The target, a manganese transport regulator from the Asgard group: MSKVTPAEEEYLETFFWFYEYGNRHVKTNQIAEMMNVDPGTVTSMLKKLAKKELIDYKPYYGAQLTAKGEKVAVKVVRKHRLSESFLEWLGLPWSKIHEEACKWEHILTDEIAAMIEERIKPIKTPYGALIPKRDGSTPIIPESKPLALYHAGQIIEITEIIERAIARHFSQEATLQEIYEELEEKGLKPEQQLEIIAIKEREGVKIEKWSLLYDRDMTLKNSKGKKIDIPYYLVNMILAKEVQ

The starting binder, a nanobody: QVQLQESGGGTVQPGGSLKLSCSAAPESFSRLALMGWFRQAPGQEREFVAGINLESGSTYYADSVKGRFTISRDNAMNAVYLQMNSVKAEDTAVYYCAALDLYALIVYGGGDEYWGQGTQVTVSS

Co-folded model of the target and the binder:
Amino acid sequence: MSKVTPAEEEYLETFFWFYEYGNRHVKTNQIAEMMNVDPGTVTSMLKKLAKKELIDYKPYYGAQLTAKGEKVAVKVVRKHRLSESFLEWLGLPWSKIHEEACKWEHILTDEIAAMIEERIKPIKTPYGALIPKRDGSTPIIPESKPLALYHAGQIIEITEIIERAIARHFSQEATLQEIYEELEEKGLKPEQQLEIIAIKEREGVKIEKWSLLYDRDMTLKNSKGKKIDIPYYLVNMILAKEVQ
Amino acid sequence: QVQLQESGGGTVQPGGSLKLSCSAAPESFSRLALMGWFRQAPGQEREFVAGINLESGSTYYADSVKGRFTISRDNAMNAVYLQMNSVKAEDTAVYYCAALDLYALIVYGGGDEYWGQGTQVTVSS
């Protein structure tokens, strides 16, 4: 069996992130956008992964993980999320955990991952994502909805920060690290409860791209009564549930 | 997979009225963020007609139908309606219901679009 490289693991992990949100037929442009990599580079890697029988790649229809590829992907995701939990336990600042875990996921052995799990017994990451079980079972997406779907007057609890979805919404002037820092500075982390006090919907949206009709800026209020203005690109990273 | 069911098409006289409806199964409907109508006349590209944000209720209209058509929702019936008033010959087209998945909209930035089979509206004197 050919050895799976760290670069190949990143692609397989990317497929799993799409899978968690219900997209099992992932297109080249979606991968390129999420990974911030040229489409030609993505195509070359997809052909390589298909040759290794890790994905089924059908030009124009997209690609999906094989059973073999899914086993590798789940292992990488599990190592990523166990690393995040361990780094939090060590006291690494919340905004720095994701990037460090991305480095650890490729080198963490199965033995060390098991030791982390035994000692810490984590269920969720600091970003609210569920940690896949050792048997490779994936968590069901919880009752949470994108924050953009809630209304003014509702009190919500943040359940998850979508760690990889932000590539599409990147500000031209902000890095992924800077976005995590903005989230932390604004107190937008899992388990935080906030009241939605105002929503500003965008006007003049180009109709053939009607998905943009959900880009909504919000003003929230935390438990201390402080108002927090958040732009649509941060709103779109947040999953929440209603508090009752 | 979301399946959309359209109804209400048919023949109507100029200046008349027609009401189109589009529904989805309850569990599918709860994941949808936007629903709306597009239309396509023979030899033309498909064009946007009207849309509704299923959470806020905000409505959007193409200039060609503004003031004549009204889009509405009935969340209890998991349905969206297009009330077509003061119809004109140029409104003759196949009308397609369309919907956008909530997670695809937010997470992927242009997610899966779901389309109905189309219903013919013919405006004839």

The site combined the target's helical residues Trp210, Leu213 and Tyr214 with patches around Pro146, Leu149 and Tyr21. The nanobody met this largely hydrophobic surface with its three CDR loops and framework residues Phe38 and Phe48. Numbering is sequential along each chain, not by antibody convention. No design was made or assayed; structures and outcomes alike were computed.

## Step 1: CDR1 and position 109

Together, Ala33→Pro, Leu34→Lys and Gly36→Phe in CDR1 and Gly109→Arg in CDR3 were disfavored by the calculation. The variant could not be placed reliably. Leu34 had rested against target Trp210, Leu213 and Tyr214, so a charge there was a plausible but unisolated cause. The starting design remained the reference, the best design so far and the basis for the next step.

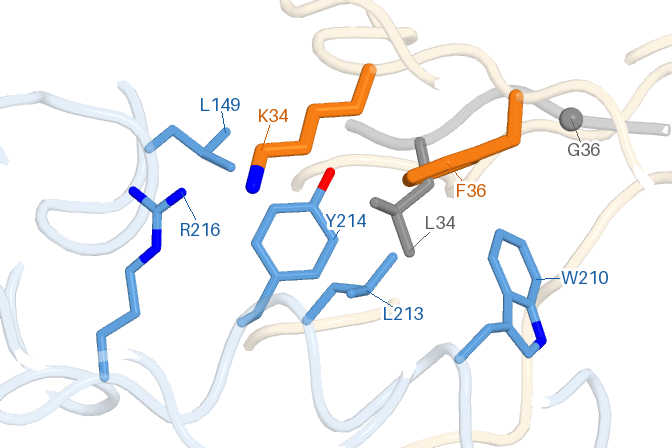
Leu34→Lys and Gly36→Phe with target Trp210, Leu213 and Tyr214, showing old side chains in gray, new ones in orange and target residues in blue. Dashes in these pictures mark polar contacts in a single prediction; the text counts only contacts that most of the models share.

## Step 2: Position 102

Leu102→Ile in CDR3 was predicted to stabilize the complex, and it entered the reference. Both isomers lay against target Leu149, but the binder shifted: Phe48 gained target Trp210 and Leu213, Ile106 gained target Ile162, and Tyr108 left target Asn23. Branching nearer the backbone may have reseated the loop and improved packing elsewhere.

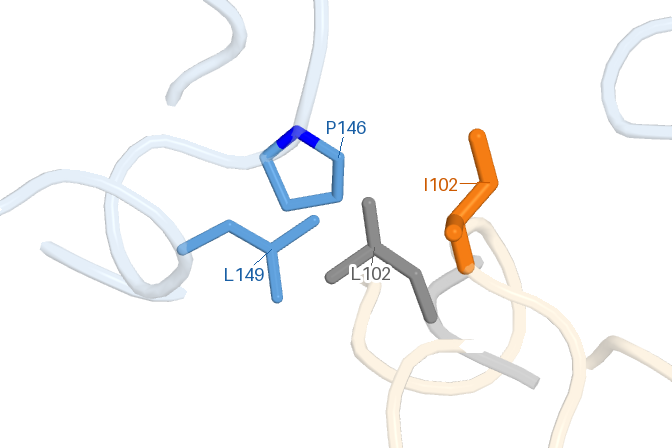
Leu102→Ile beside target Pro146 and Leu149.

## Step 3: Across the CDRs

The calculation was indifferent to the combination of Ala33→Gly, Leu34→Ala, Ser56→Leu and Ile106→Val, which was not kept. Trimming CDR1 removed its packing and backbone hydrogen bond with target Tyr214 and left Ala34 only grazing target Trp210. Meanwhile Leu56 in CDR2 settled on target His151, and Val106 exchanged target Tyr21 and Ile162 for Ala148. Gains may have offset losses.

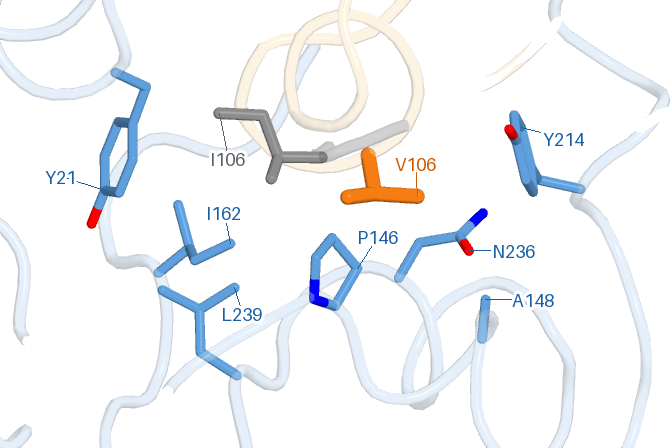
Ile106→Val among target Tyr21, Pro146, Ala148 and Ile162.

## Step 4: Position 108

Tyr108→Ala in CDR3 left predicted stability about the same, and the reference stood. The tyrosine had contacted target Trp17, Tyr21, Met34, Ile162 and Arg164, hydrogen bonding to the backbone of the last; alanine merely brushed the surface. The ring's contacts apparently contributed less than their extent suggested.

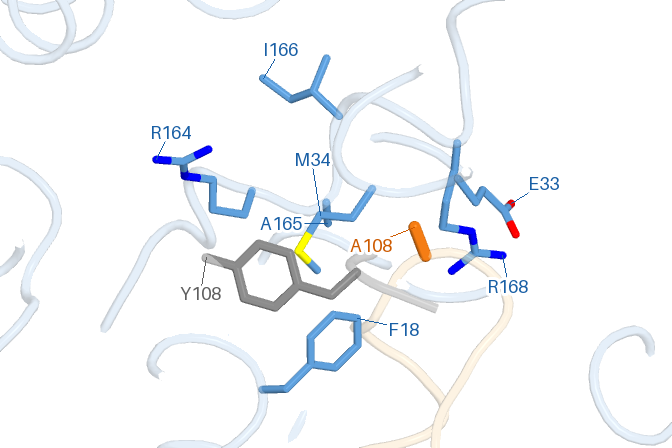
Tyr108→Ala with target Met34, Arg164 and Arg168.

## Step 5: CDR2 and CDR3

The calculation favored Glu55→His and Tyr60→Leu in CDR2 combined with Leu105→Val and Ile106→Pro in CDR3, and all four were carried forward. His55 stayed on target Leu149 but lacked the glutamate's salt bridge to Lys145 and backbone hydrogen bond to His151. Leu60 traded a hydrogen bond to the backbone of target Leu213 for broader nonpolar contact with Ile207, Trp210 and Leu213.

Val105 retained target Ser211 and Tyr214, while Pro106 kept target Pro146 and swapped Tyr21 and Ile162 for Tyr214. The backbones of binder Ile102 and Gly109 gained hydrogen bonds to target Tyr214 and Asn23, respectively. Wider packing and a stiffer loop may have helped, but no single replacement could be credited.

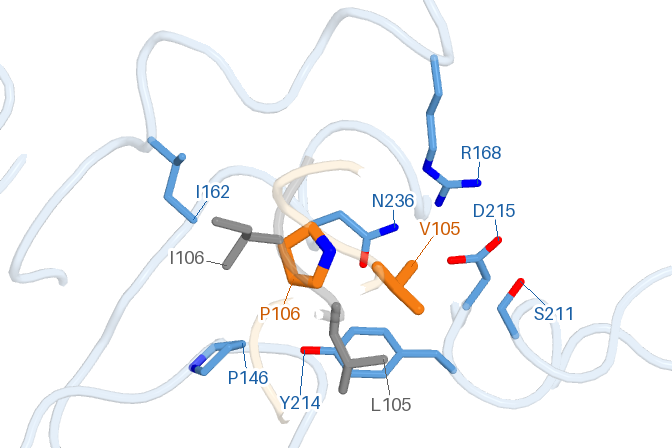
Ile106→Pro and Leu105→Val near target Pro146, Ser211 and Tyr214.

## Step 6: Position 110

Gly110→Ile in CDR3 was neither favored nor disfavored, so glycine stayed. The backbone hydrogen bonds from binder Gly109 and Gly110 to target Asn23 disappeared, and isoleucine found no lasting partner. Such bonds may be worth little where water can replace them.

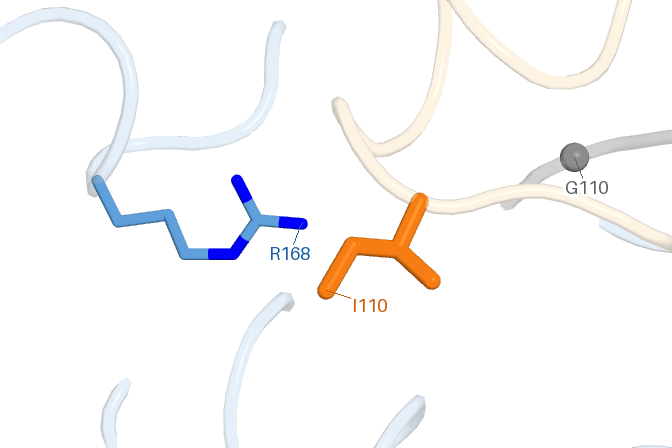
Gly110→Ile with target Arg168, the old binder superimposed on the new pose.

## Step 7: Positions 52, 60, 100 and 103

Ile52→Val, Leu60→Tyr, Leu100→Tyr and Tyr103→Leu were jointly predicted to destabilize the complex greatly and were dropped. No dependable binding geometry emerged. In the reference, Leu60 and Leu100 both met target Trp210, Tyr103 lay on target Tyr21, Pro146 and Leu239, and Ile52 hardly reached the target. Tyrosine had been accommodated at 60 earlier, so crowding by Tyr100 or loss of the Tyr103 ring seemed likelier causes, though neither was isolated.

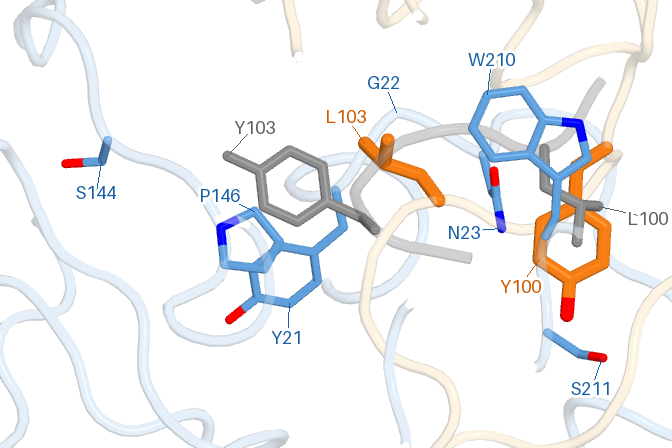
Tyr103→Leu and Leu100→Tyr with target Tyr21, Pro146, Trp210 and Ser211.

## Step 8: Position 34

Leu34→Phe made no appreciable difference to the calculation and was not adopted. The ring kept target Trp210 and Leu213 and added Leu149 and Tyr214, while both it and binder Leu100 lost target Ser211. This CDR1 position seemed to have room for a larger hydrophobic group without profiting from it.

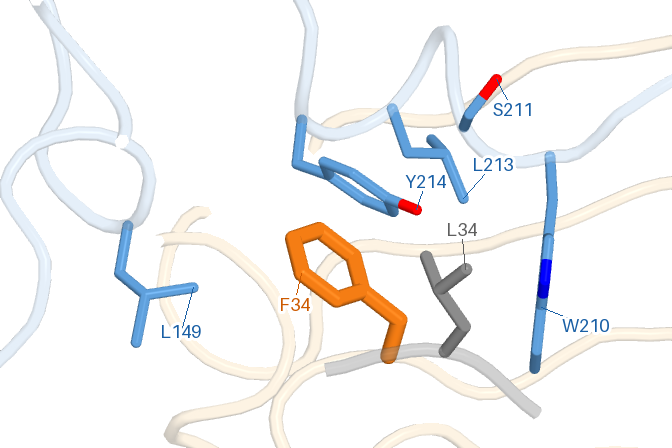
Leu34→Phe amid target Leu149, Trp210, Leu213 and Tyr214.

## Step 9: Position 52 and CDR3

The set Ile52→Leu, Asp101→Asn, Tyr103→Asp and Tyr108→Phe was disfavored, leaving the reference unchanged. Residues 52 and 101 had little contact before or after. Asp103 lost the tyrosine's packing against target Tyr21, Pro146 and Leu239, a surface ill suited to a carboxylate. The binder shifted, and although Phe108 spread over target Trp17, Phe18, Tyr21, Met34 and Ile162, contacts with target Ser211 and Tyr214 were lost elsewhere. The losses presumably outweighed the gains.

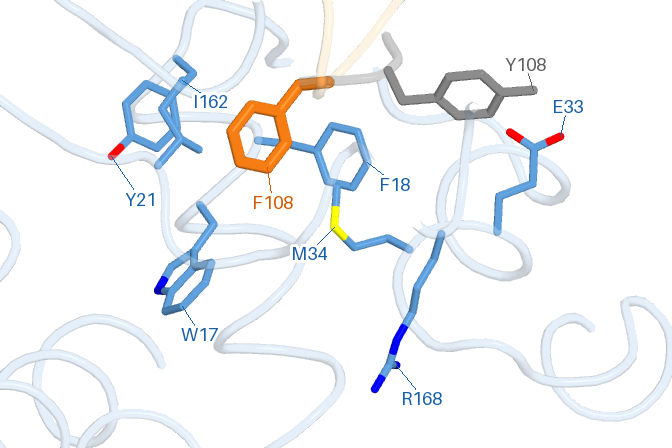
Tyr108→Phe with target Trp17, Phe18, Tyr21, Met34 and Ile162.

## Step 10: Position 56

With Ser56→Thr in CDR2, predicted stability was essentially unchanged, and serine was retained. A hydrogen bond to target Arg216 gave way to packing against Leu149, His151 and Arg216, apparently an even exchange.

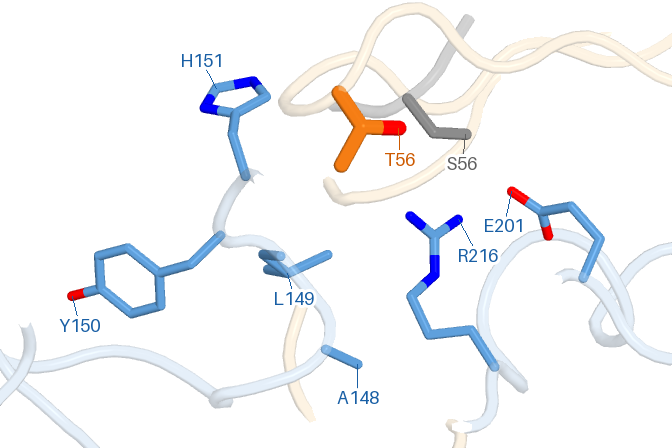
Ser56→Thr beside target Leu149, His151 and Arg216.

## Step 11: Position 36

Gly36→Tyr was predicted to destabilize the complex and was discarded. Glycine had only skimmed target Trp210. Tyrosine lay against target Lys209 and hydrogen bonded to its backbone, but the binder moved, and framework Phe38 and Phe48 both lost target Trp210. Glycine probably left space for that indole ring, a reading also consistent with the Phe36 variant of step 1.

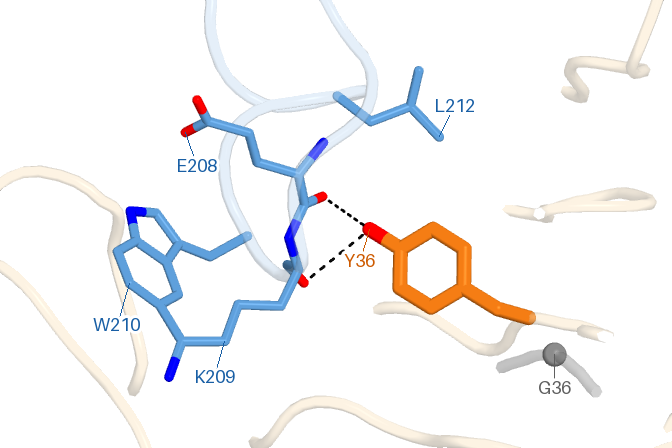
Gly36→Tyr near target Lys209 and Trp210.

## Step 12: Position 53

Asn53→Asp in CDR2 was strongly disfavored by the calculation, so asparagine stayed. It had made only glancing contact with target Leu213, Tyr214 and Arg216. With aspartate the binder shifted, Ala33 left target Tyr214, and His55 and Ile102 left target Leu149. The light original contacts did not explain so large an effect; the cost of stripping water from a charge beside hydrophobic residues might.

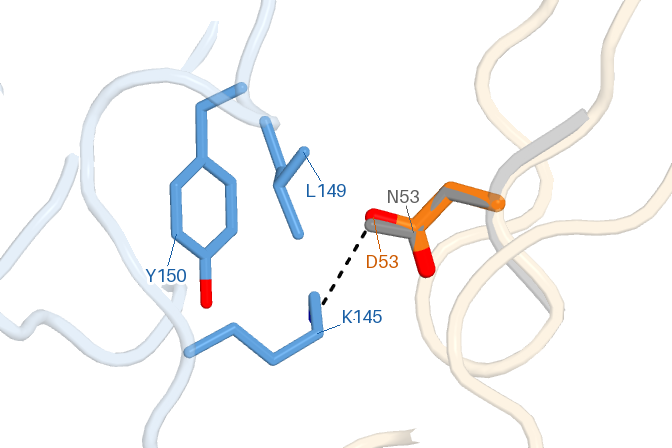
Asn53→Asp with target Lys145, Leu149 and Tyr150, the old binder overlaid on the new pose.

## Step 13: Position 51

The calculation disfavored Gly51→Leu in CDR2, and the reference held. Glycine had sat just within reach of target Trp210 and Leu213. Leucine engaged Leu213, but binder Phe48 lost Trp210. As at position 36, added bulk seemed to disturb framework packing on the tryptophan.

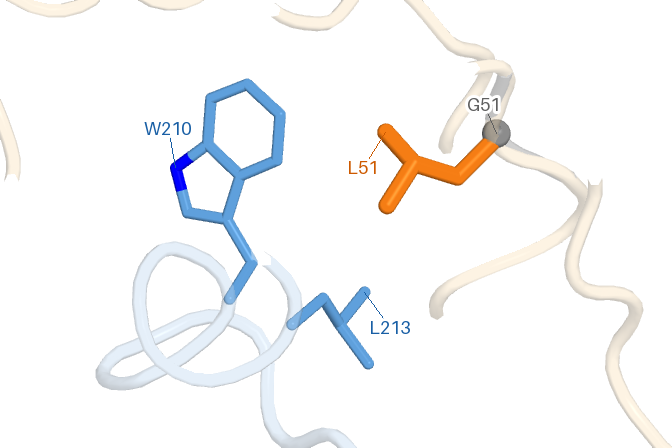
Gly51→Leu with target Trp210 and Leu213, the old binder superimposed on the new pose.

## Step 14: Position 102 revisited

Ile102→Leu, the reverse of step 2, was neutral in the calculation, and isoleucine remained. Leucine kept target Leu149 and the backbone hydrogen bond to Tyr214 but lost Pro146. Elsewhere, binder Asp112 gained a salt bridge to target Lys27, while Gly109 lost its bond to target Asn23. Isoleucine's earlier advantage apparently depended on surroundings that step 5 had altered.

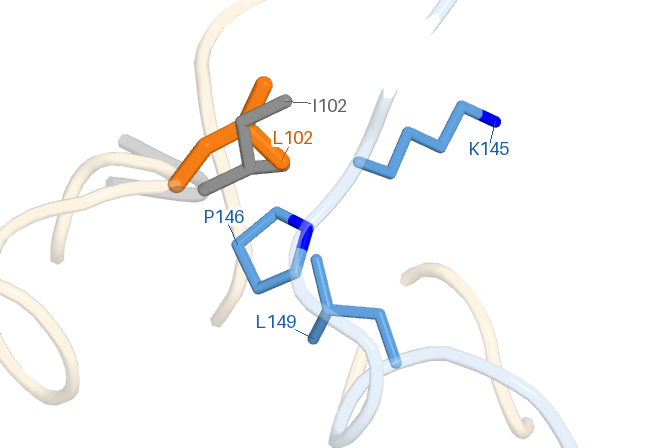
Ile102→Leu beside target Lys145, Pro146 and Leu149.

## Step 15: Position 107

Val107→Pro in CDR3 was predicted to stabilize the complex greatly and gave the new reference. Valine had touched target Tyr21 and Ile162. In a shifted pose, proline nestled among target Pro146, Ile162, Asn236, Met237, Ile238 and Leu239, its backbone hydrogen bonding to Arg168. Binder Val105 gained target Pro146 and Leu149, although Ala33 and Ile102 lost their links to target Tyr214. Consecutive prolines at 106 and 107 may have fixed the loop in a shape matching this mostly nonpolar surface.

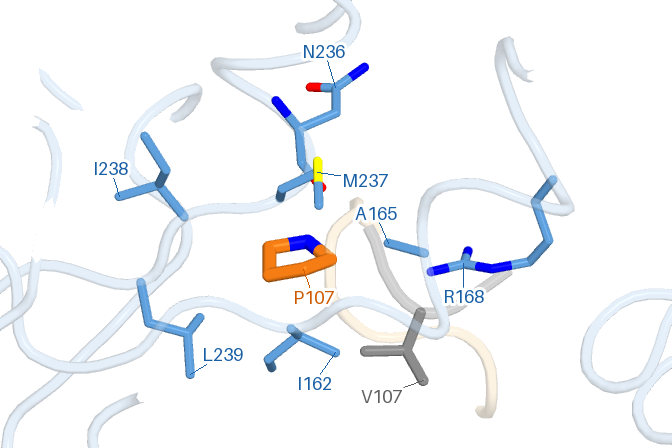
Val107→Pro among target Ile162, Arg168, Asn236, Met237, Ile238 and Leu239.

## The resulting design

The best design overall carried Glu55→His, Tyr60→Leu, Leu102→Ile, Leu105→Val, Ile106→Pro and Val107→Pro, and the calculation favored it strongly over the start.

Its sequence: QVQLQESGGGTVQPGGSLKLSCSAAPESFSRLALMGWFRQAPGQEREFVAGINLHSGSTLYADSVKGRFTISRDNAMNAVYLQMNSVKAEDTAVYYCAALDIYAVPPYGGGDEYWGQGTQVTVSS

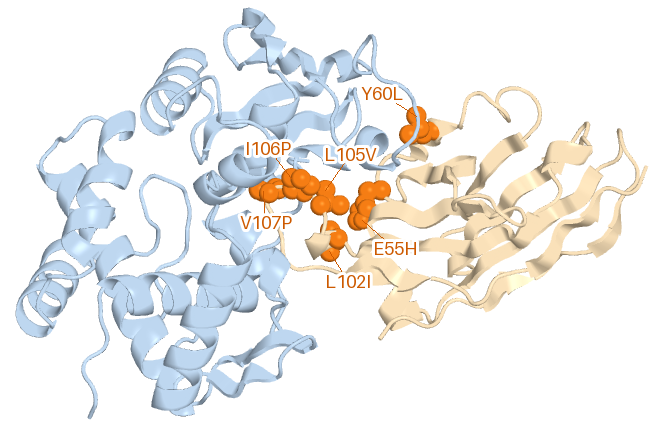
The whole final complex, with the target pale blue, the binder pale orange and side chains that differ from the start as orange spheres.

## What the target wanted

The predictions favored a binder that surrounded target Trp210 and Leu213 with hydrophobic side chains, supplied by Leu34, Phe38, Phe48, Leu60, Ala98 and Leu100. In CDR3 they favored compact, conformationally restricted nonpolar residues: Ile102 and Val105 against target Pro146 and Leu149, Pro106 against target Tyr214 and, most clearly, Pro107 against target Ile162 and residues 236 to 239. Binder positions 56, 108 and 110 tolerated the single replacements tried, and 34 accepted phenylalanine.

The predictions argued against bulk at binder Gly36 and Gly51 and against a negative charge at 53. Less certainly, because these came in groups, they also argued against lysine at 34, tyrosine at 100 and removal of Tyr103. Overall, they favored preserving the framework's fit around target Trp210 and shaping CDR3 to the neighboring nonpolar surface.